Reading an antibody interface on an NAD-dependent epimerase/dehydratase

The target, from a Sphingobacteriaceae protein of the NAD-dependent epimerase/dehydratase family: MRVLVTGSSGRLGAVTVQHLRTHGHDVTGIDLIPAETTDALIDILNKDAVLAVTQNIDAIIHTAAIHGKHYELNYPREAFIDVNIYGTLNLLNACVTNGISKLLYTSTTSIYGDV

The starting antibody Fv: VH: EVQLQESGPSLVKPSQTLSLTCSVTGDSISRGLWSWIRKFPGNKLEYMGYIFGDGITEYHPSLKSRISITRDTSKNQYYLQLNSVTTEDTATYYCASENLDVWGAGTTVTVSS VL: DIVLTQSPATLSVTPGDSVSLSCRASQSVRQVLHWYQQKSHESPRLLIKYNSVRESGIPSRFSGSGSGTDFTLSINSVETEDFGMYFCQQALKFPTTFGGGTKLEIK

Here is the predicted structure of the unmutated complex.
Amino acid sequence: MRVLVTGSSGRLGAVTVQHLRTHGHDVTGIDLIPAETTDALIDILNKDAVLAVTQNIDAIIHTAAIHGKHYELNYPREAFIDVNIYGTLNLLNACVTNGISKLLYTSTTSIYGDV
Amino acid sequence: EVQLQESGPSLVKPSQTLSLTCSVTGDSISRGLWSWIRKFPGNKLEYMGYIFGDGITEYHPSLKSRISITRDTSKNQYYLQLNSVTTEDTATYYCASENLDVWGAGTTVTVSS
Amino acid sequence: DIVLTQSPATLSVTPGDSVSLSCRASQSVRQVLHWYQQKSHESPRLLIKYNSVRESGIPSRFSGSGSGTDFTLSINSVETEDFGMYFCQQALKFPTTFGGGTKLEIK
């Protein structure tokens, strides 16, 4: 199955990518921050990028788009709201446009604050 | 507006280290992704690697053993080091912003004895 | 690495002609393919991102089509400023890779 995983550099996203790959799925990881589990640095607020990367995808696993690594880079609190609302809308619109019938949205425990 | 400019030597001897500087204006290199690309004689482009704003790097696998990309955020500059060069490293070297939408003018480096 | 093969290597045309430049990928890059123009003594210039989105300031005579492994840059009514090198780039998988280029030259 061809699966796109958002938030693929975060804790949950990375484990999800690794698990799906060990089970023979064709996984594309996307995030704003580089990681071994991230194939492309895609901002889900960018509609054109989201439409391009979601062509011929069977399922989207949407993990938290802003996670602890983004906070360590001093992303503003407003970015959390923008990505979690408008980024999710872009993914849903891409599902309609590209004919994707399976979207799983996972909750996150990422906390806005310093350790 | 973002502008990038490469600087460094135009001639390097085989086995030496090639060192280039990219000076960035109009944006802070502490955010985003900053790249090095080279174009060989014959118009072949090769993406060499990047430095992410917080210092995380990733390199083309064929260069990984001899490439280093570093930065100085106080000068708003990032750097390329390529060790143990050969004549096959003769190319025009470009620095470029994230998404490769803004490129420097390029600097031609010849590796010759 | 994903290999991009551009054809033809050279395309000789008269201004006013319409042309198509091909880029073929060794595996699917979906729509995450970009096109660049490079004129003599200049740096590359981004023309089209994500196969079909023109960069700001790019004339409408440039367009991209295709998906997956087969992509085309079309130039309707070539103008004299259009002569130069054209490169495709895939940005789906690291390392990002470029095609070998097509030279568009005056006949």

The site spans a target strand (D26 to T28), a loop stretch (L32 to L41), a helix (D48 to V53) and the loop after it (Q55 to I57). At the start, heavy Y50 and F52 meet target P34, while light Q31, V32, Y50 and V53 lie along the helix. Binder residues are marked heavy or light and numbered sequentially along each chain.

The structures and outcomes here are all computed, and none comes from an assay. Each step makes one or more swaps in the template, the best design so far, and is compared with it.

Step 1. What happens with light Q31H and light Y50L?

Result: The pair is predicted to impair binding severely. In the template, light Q31 shares a backbone hydrogen bond with target A52 and touches Q55, while light Y50 covers target D48, A49 and A52. The variant has no reliable placement, and either swap could be responsible.

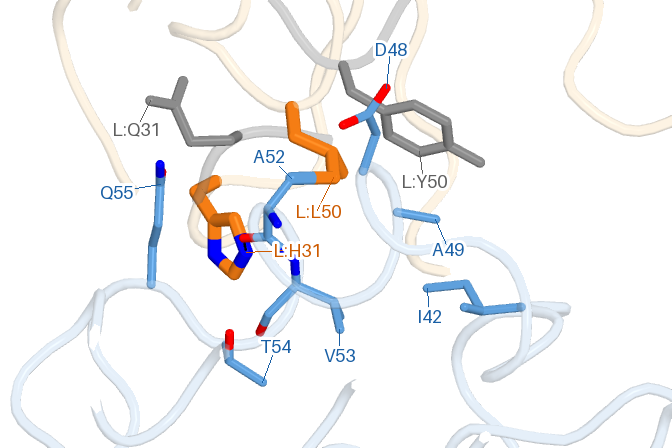
Light Q31H and Y50L near target D48, A49, A52 and Q55, with old side chains gray, new ones orange and target residues blue. Each close-up shows one of several predicted models, with close polar atoms joined by dashes; some don't hold up in repeat predictions, and the text doesn't count them.

Step 2. How do heavy L33I and light L92S fare?

Result: They rank far worse, with no dependable model of the complex. Heavy L33 only grazes target L41, and light L92 brushes target T28, D39, A40 and V53. Such faint contacts do not explain the loss.

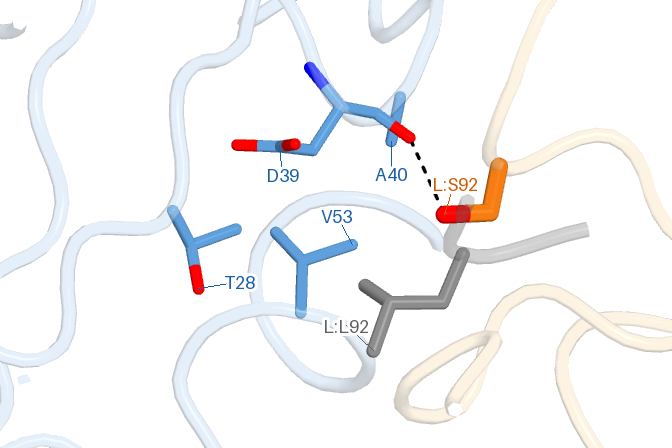
Light L92S beside target T28, D39, A40 and V53.

Step 3. What about heavy F52Q with light Y50L?

Result: Affinity is expected to fall sharply. Heavy F52 rests against target I33, P34 and L73, a nonpolar patch that plausibly suits a ring better than an amide. Light Y50 loses its ring too, so the uncertain docking cannot be blamed on one swap.

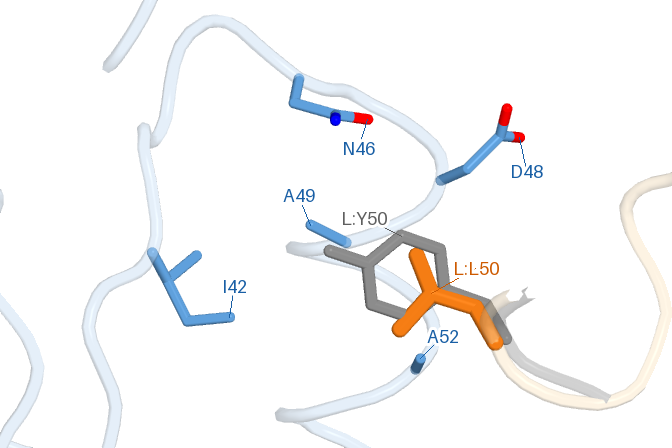
Light Y50L, laid onto the template's pose, near target D48, A49 and A52.

Step 4. What does light R30N do?

Result: It is predicted to improve binding and enters the template. The arginine hydrogen-bonds to target T28 and the Q55 backbone, and lies against V53, Q55 and I57. Asparagine gives up T28 and I57 but bonds to the backbone of both V53 and Q55. A short, neutral amide seems well matched to the backbone exposed where the helix ends.

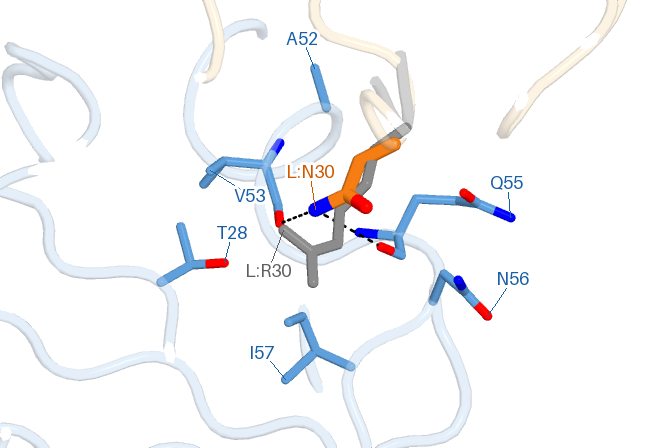
Light R30N among target T28, V53, Q55 and I57.

Step 5. How does the template respond to light S28E and light N30D?

Result: The pair is computed to be highly unfavorable, leaving the binder's position unresolved. Light S28 only skims target N56, while light N30 bonds to the target backbone. Aspartate keeps asparagine's shape but cannot donate those hydrogen bonds. That may matter, though the glutamate could also contribute.

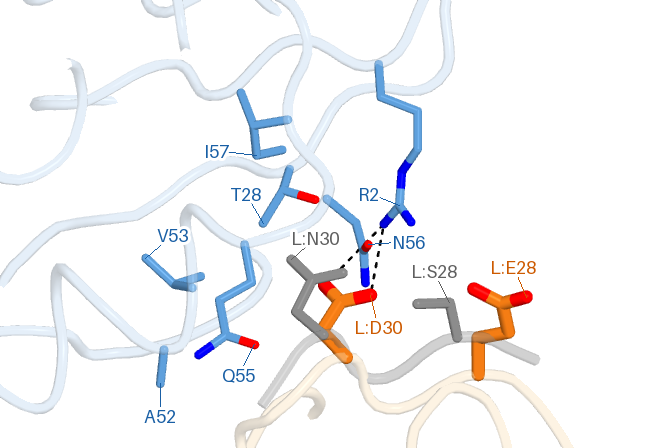
Light S28E and N30D near target V53, Q55 and N56.

Step 6. What is the effect of heavy E58I?

Result: It is predicted to be tolerated, without gain, and the template stands. Both side chains just brush target P34. Elsewhere, light S28 gains a hydrogen bond to target N56, and light K93 engages target D26 and the V27 backbone, yet the ranking hardly moves.

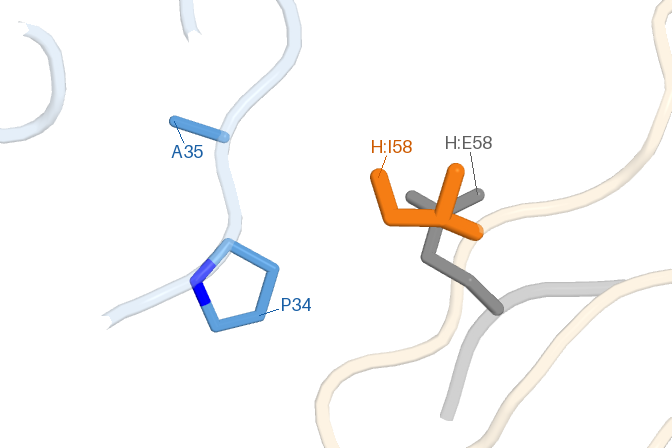
Heavy E58I beside target P34 and A35.

Step 7. Where do heavy D54L and light L92E leave the design?

Result: It ranks much worse and cannot be placed with confidence. Heavy D54 has no lasting target contact. Light L92 sits near target D39 and V53, where an acid might be repelled or poorly solvated, but the pairing leaves the cause open.

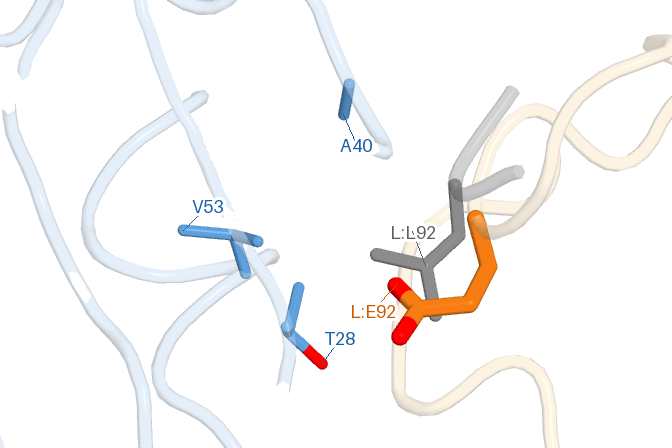
Light L92E, laid onto the template's pose, near target T28, A40 and V53.

Step 8. What follows from light N30S with light K93N?

Result: A large reduction in affinity is expected, and no trustworthy complex emerges. Serine may be too short for the backbone bonds of light N30. Replacing light K93 also removes a positive charge lying against target D39. Either change could matter.

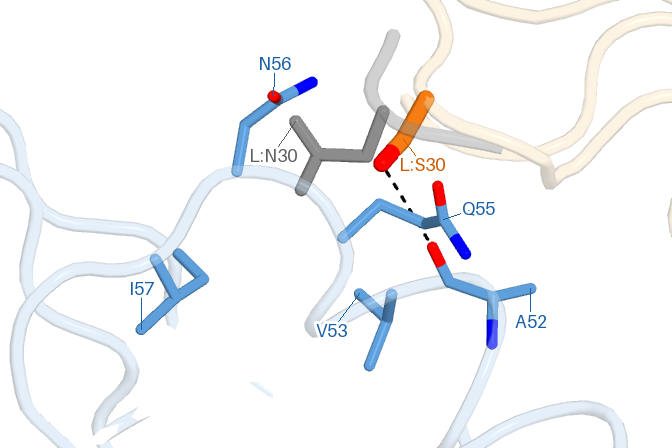
Light N30S near target V53 and Q55.

Step 9. What does light Y50S do alone?

Result: It is predicted to be very damaging, with the docking left uncertain. Tyrosine spreads over target D48, A49 and A52, where small alanines leave room for a broad ring. Serine presumably cannot cover that face of the helix.

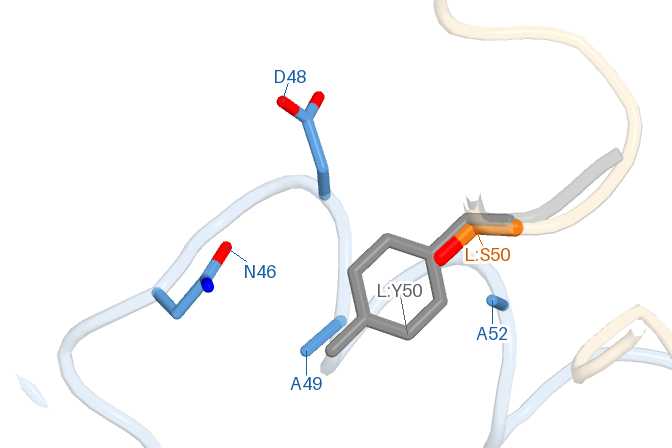
Light Y50S, laid onto the template's pose, facing target D48, A49 and A52.

Step 10. And light Y50E?

Result: This swap ranks far worse, again without a reliable placement. Glutamate would bring negative charge toward target D48. However, every replacement tried here, counting the paired leucines, fares badly, so the missing ring is the likelier shared cause.

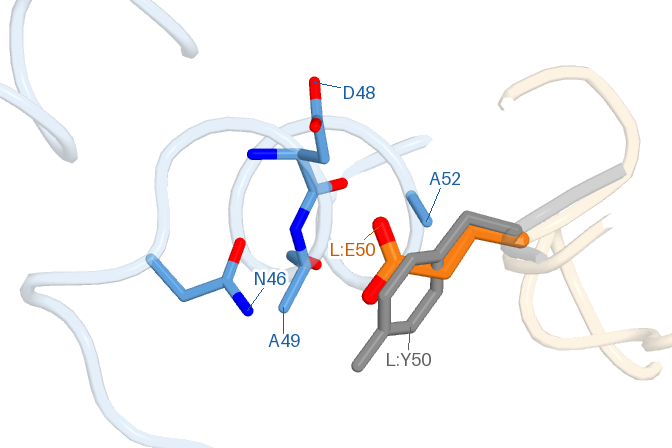
Light Y50E, laid onto the template's pose, facing target D48, A49 and A52.

Step 11. How do heavy E58R and light N51A perform?

Result: Together they are expected to enhance affinity, and both are carried forward. Where heavy E58 merely grazes target P34, arginine forms a salt bridge with E36 and hydrogen-bonds to the backbone of A35, E36 and T38. Its long, positive side chain suits an acidic loop with exposed carbonyls. Light position 51 has no steady target contact before or after.

Elsewhere, light S28 bonds to target N56, light L92 settles against target T28, and light K93 pairs with target D26. The arginine is an appealing explanation, but neither swap is tested alone.

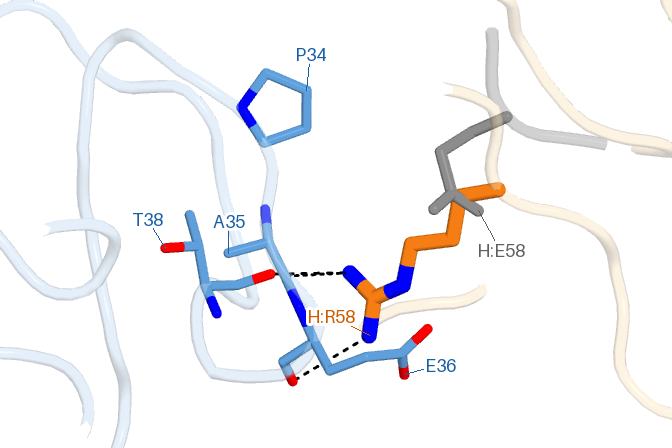
Heavy E58R beside target P34, A35, E36 and T38.

Step 12. What comes of heavy I56Y with light F94Q?

Result: The pair is predicted to be advantageous and joins the template. Heavy I56 only skims target P34, whereas tyrosine lies against P34 and A35 and bonds to both the side chain and backbone of E36. Light F94 brushes target D39, while glutamine rests against it and bonds to its backbone. Both swaps bring hydrogen-bonding groups to a polar loop, and their shares of the gain cannot be separated.

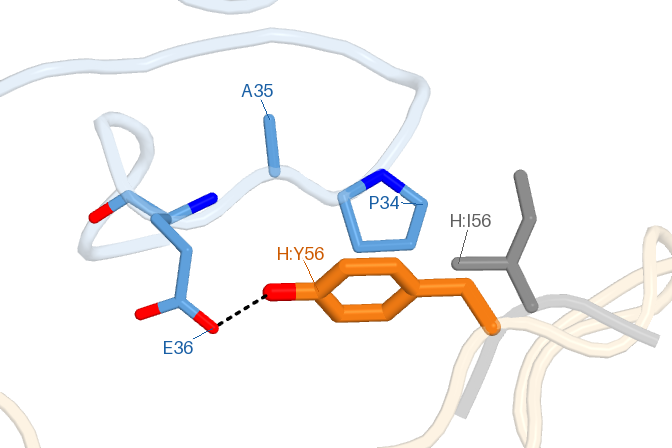
Heavy I56Y beside target P34, A35 and E36.

Step 13. What happens with heavy E98S and light K93R?

Result: The ranking is about level, so neither is kept. Heavy position 98 loses a faint touch on target L41. At light 93, arginine retains lysine's salt bridge to target D26 and hydrogen bonds to T28 and the V27 backbone. It adds a salt bridge to target D39 but also approaches the positive target R21, which may cancel the benefit.

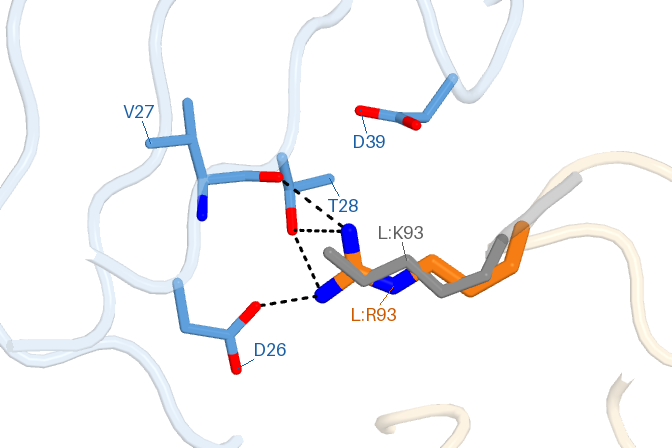
Light K93R near target D26, V27, T28 and D39.

Step 14. How do heavy L33V and light L92F compare?

Result: They are computed to be roughly neutral, and the template is unchanged. The shorter valine loosens contact with target L41, while phenylalanine sits more snugly than leucine against target T28 and V53. Heavy R31 gains a bond to the target N74 backbone, and heavy F52 meets target L73. Meanwhile, hydrogen bonds vanish from heavy Y56 to the target E36 backbone, light S28 to target N56, and light K93 to target T28. Gains and losses appear to balance.

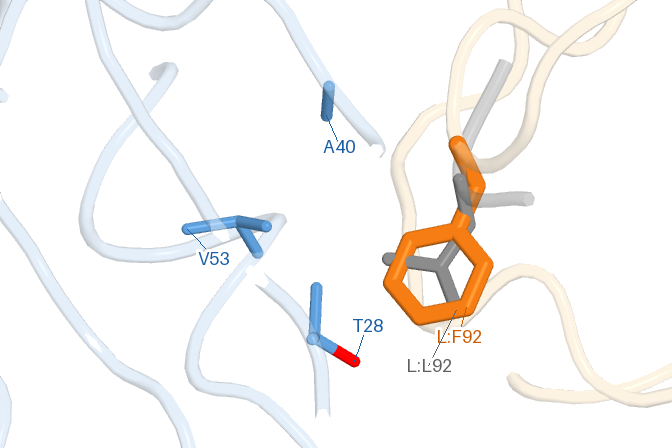
Light L92F beside target T28, A40 and V53.

Step 15. What does heavy E98S do by itself?

Result: It is predicted to be tolerated, with no real change, and is not adopted. Losing the faint contact with target L41 seems to cost little. This also suggests that light K93R is close to neutral in step 13.

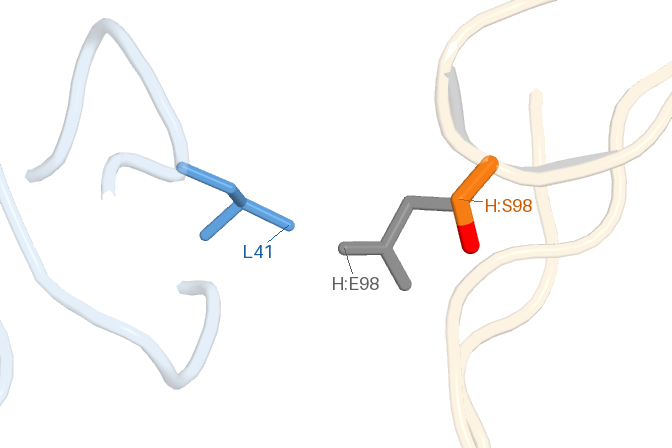
Heavy E98S near target L41.

The best design is the template from step 12, carrying heavy I56Y and E58R with light R30N, N51A and F94Q. It ranks far better than the start, and its interface is confidently predicted.

Its sequences: VH: EVQLQESGPSLVKPSQTLSLTCSVTGDSISRGLWSWIRKFPGNKLEYMGYIFGDGYTRYHPSLKSRISITRDTSKNQYYLQLNSVTTEDTATYYCASENLDVWGAGTTVTVSS VL: DIVLTQSPATLSVTPGDSVSLSCRASQSVNQVLHWYQQKSHESPRLLIKYASVRESGIPSRFSGSGSGTDFTLSINSVETEDFGMYFCQQALKQPTTFGGGTKLEIK

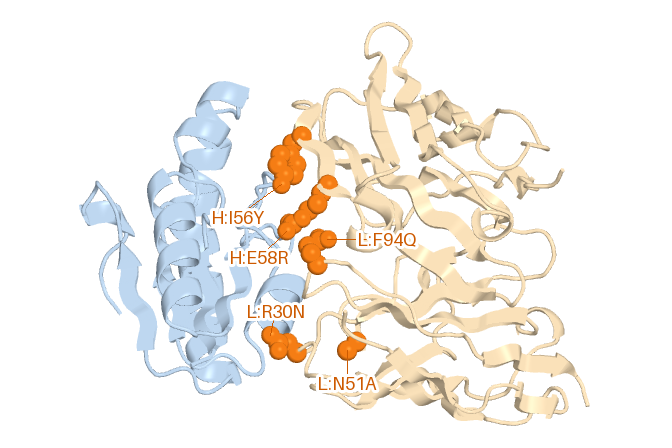
The final complex, with the target pale blue, the binder pale orange and side chains that differ from the start as orange spheres.

For this target, the predictions favor a broad aromatic ring at light 50 over the helix face at target D48, A49 and A52, with light Q31 and V32 alongside. They favor a short amide at light 30 for the backbone at the helix's end. These two positions are supported by single swaps.

The remaining preferences rest on paired swaps and modelled contacts. Heavy Y50 and F52 supply rings around target P34, and heavy L33 covers target L41. The acidic loop at target E36 and D39 appears to welcome hydrogen-bond donors: tyrosine at heavy 56, arginine at heavy 58 and glutamine at light 94. A positive side chain at light 93 complements target D26.

The predictions argue most clearly against small or acidic residues at light 50. More tentatively, they discourage aspartate or serine at light 30, polar residues at light 92, and removing the ring at heavy 52.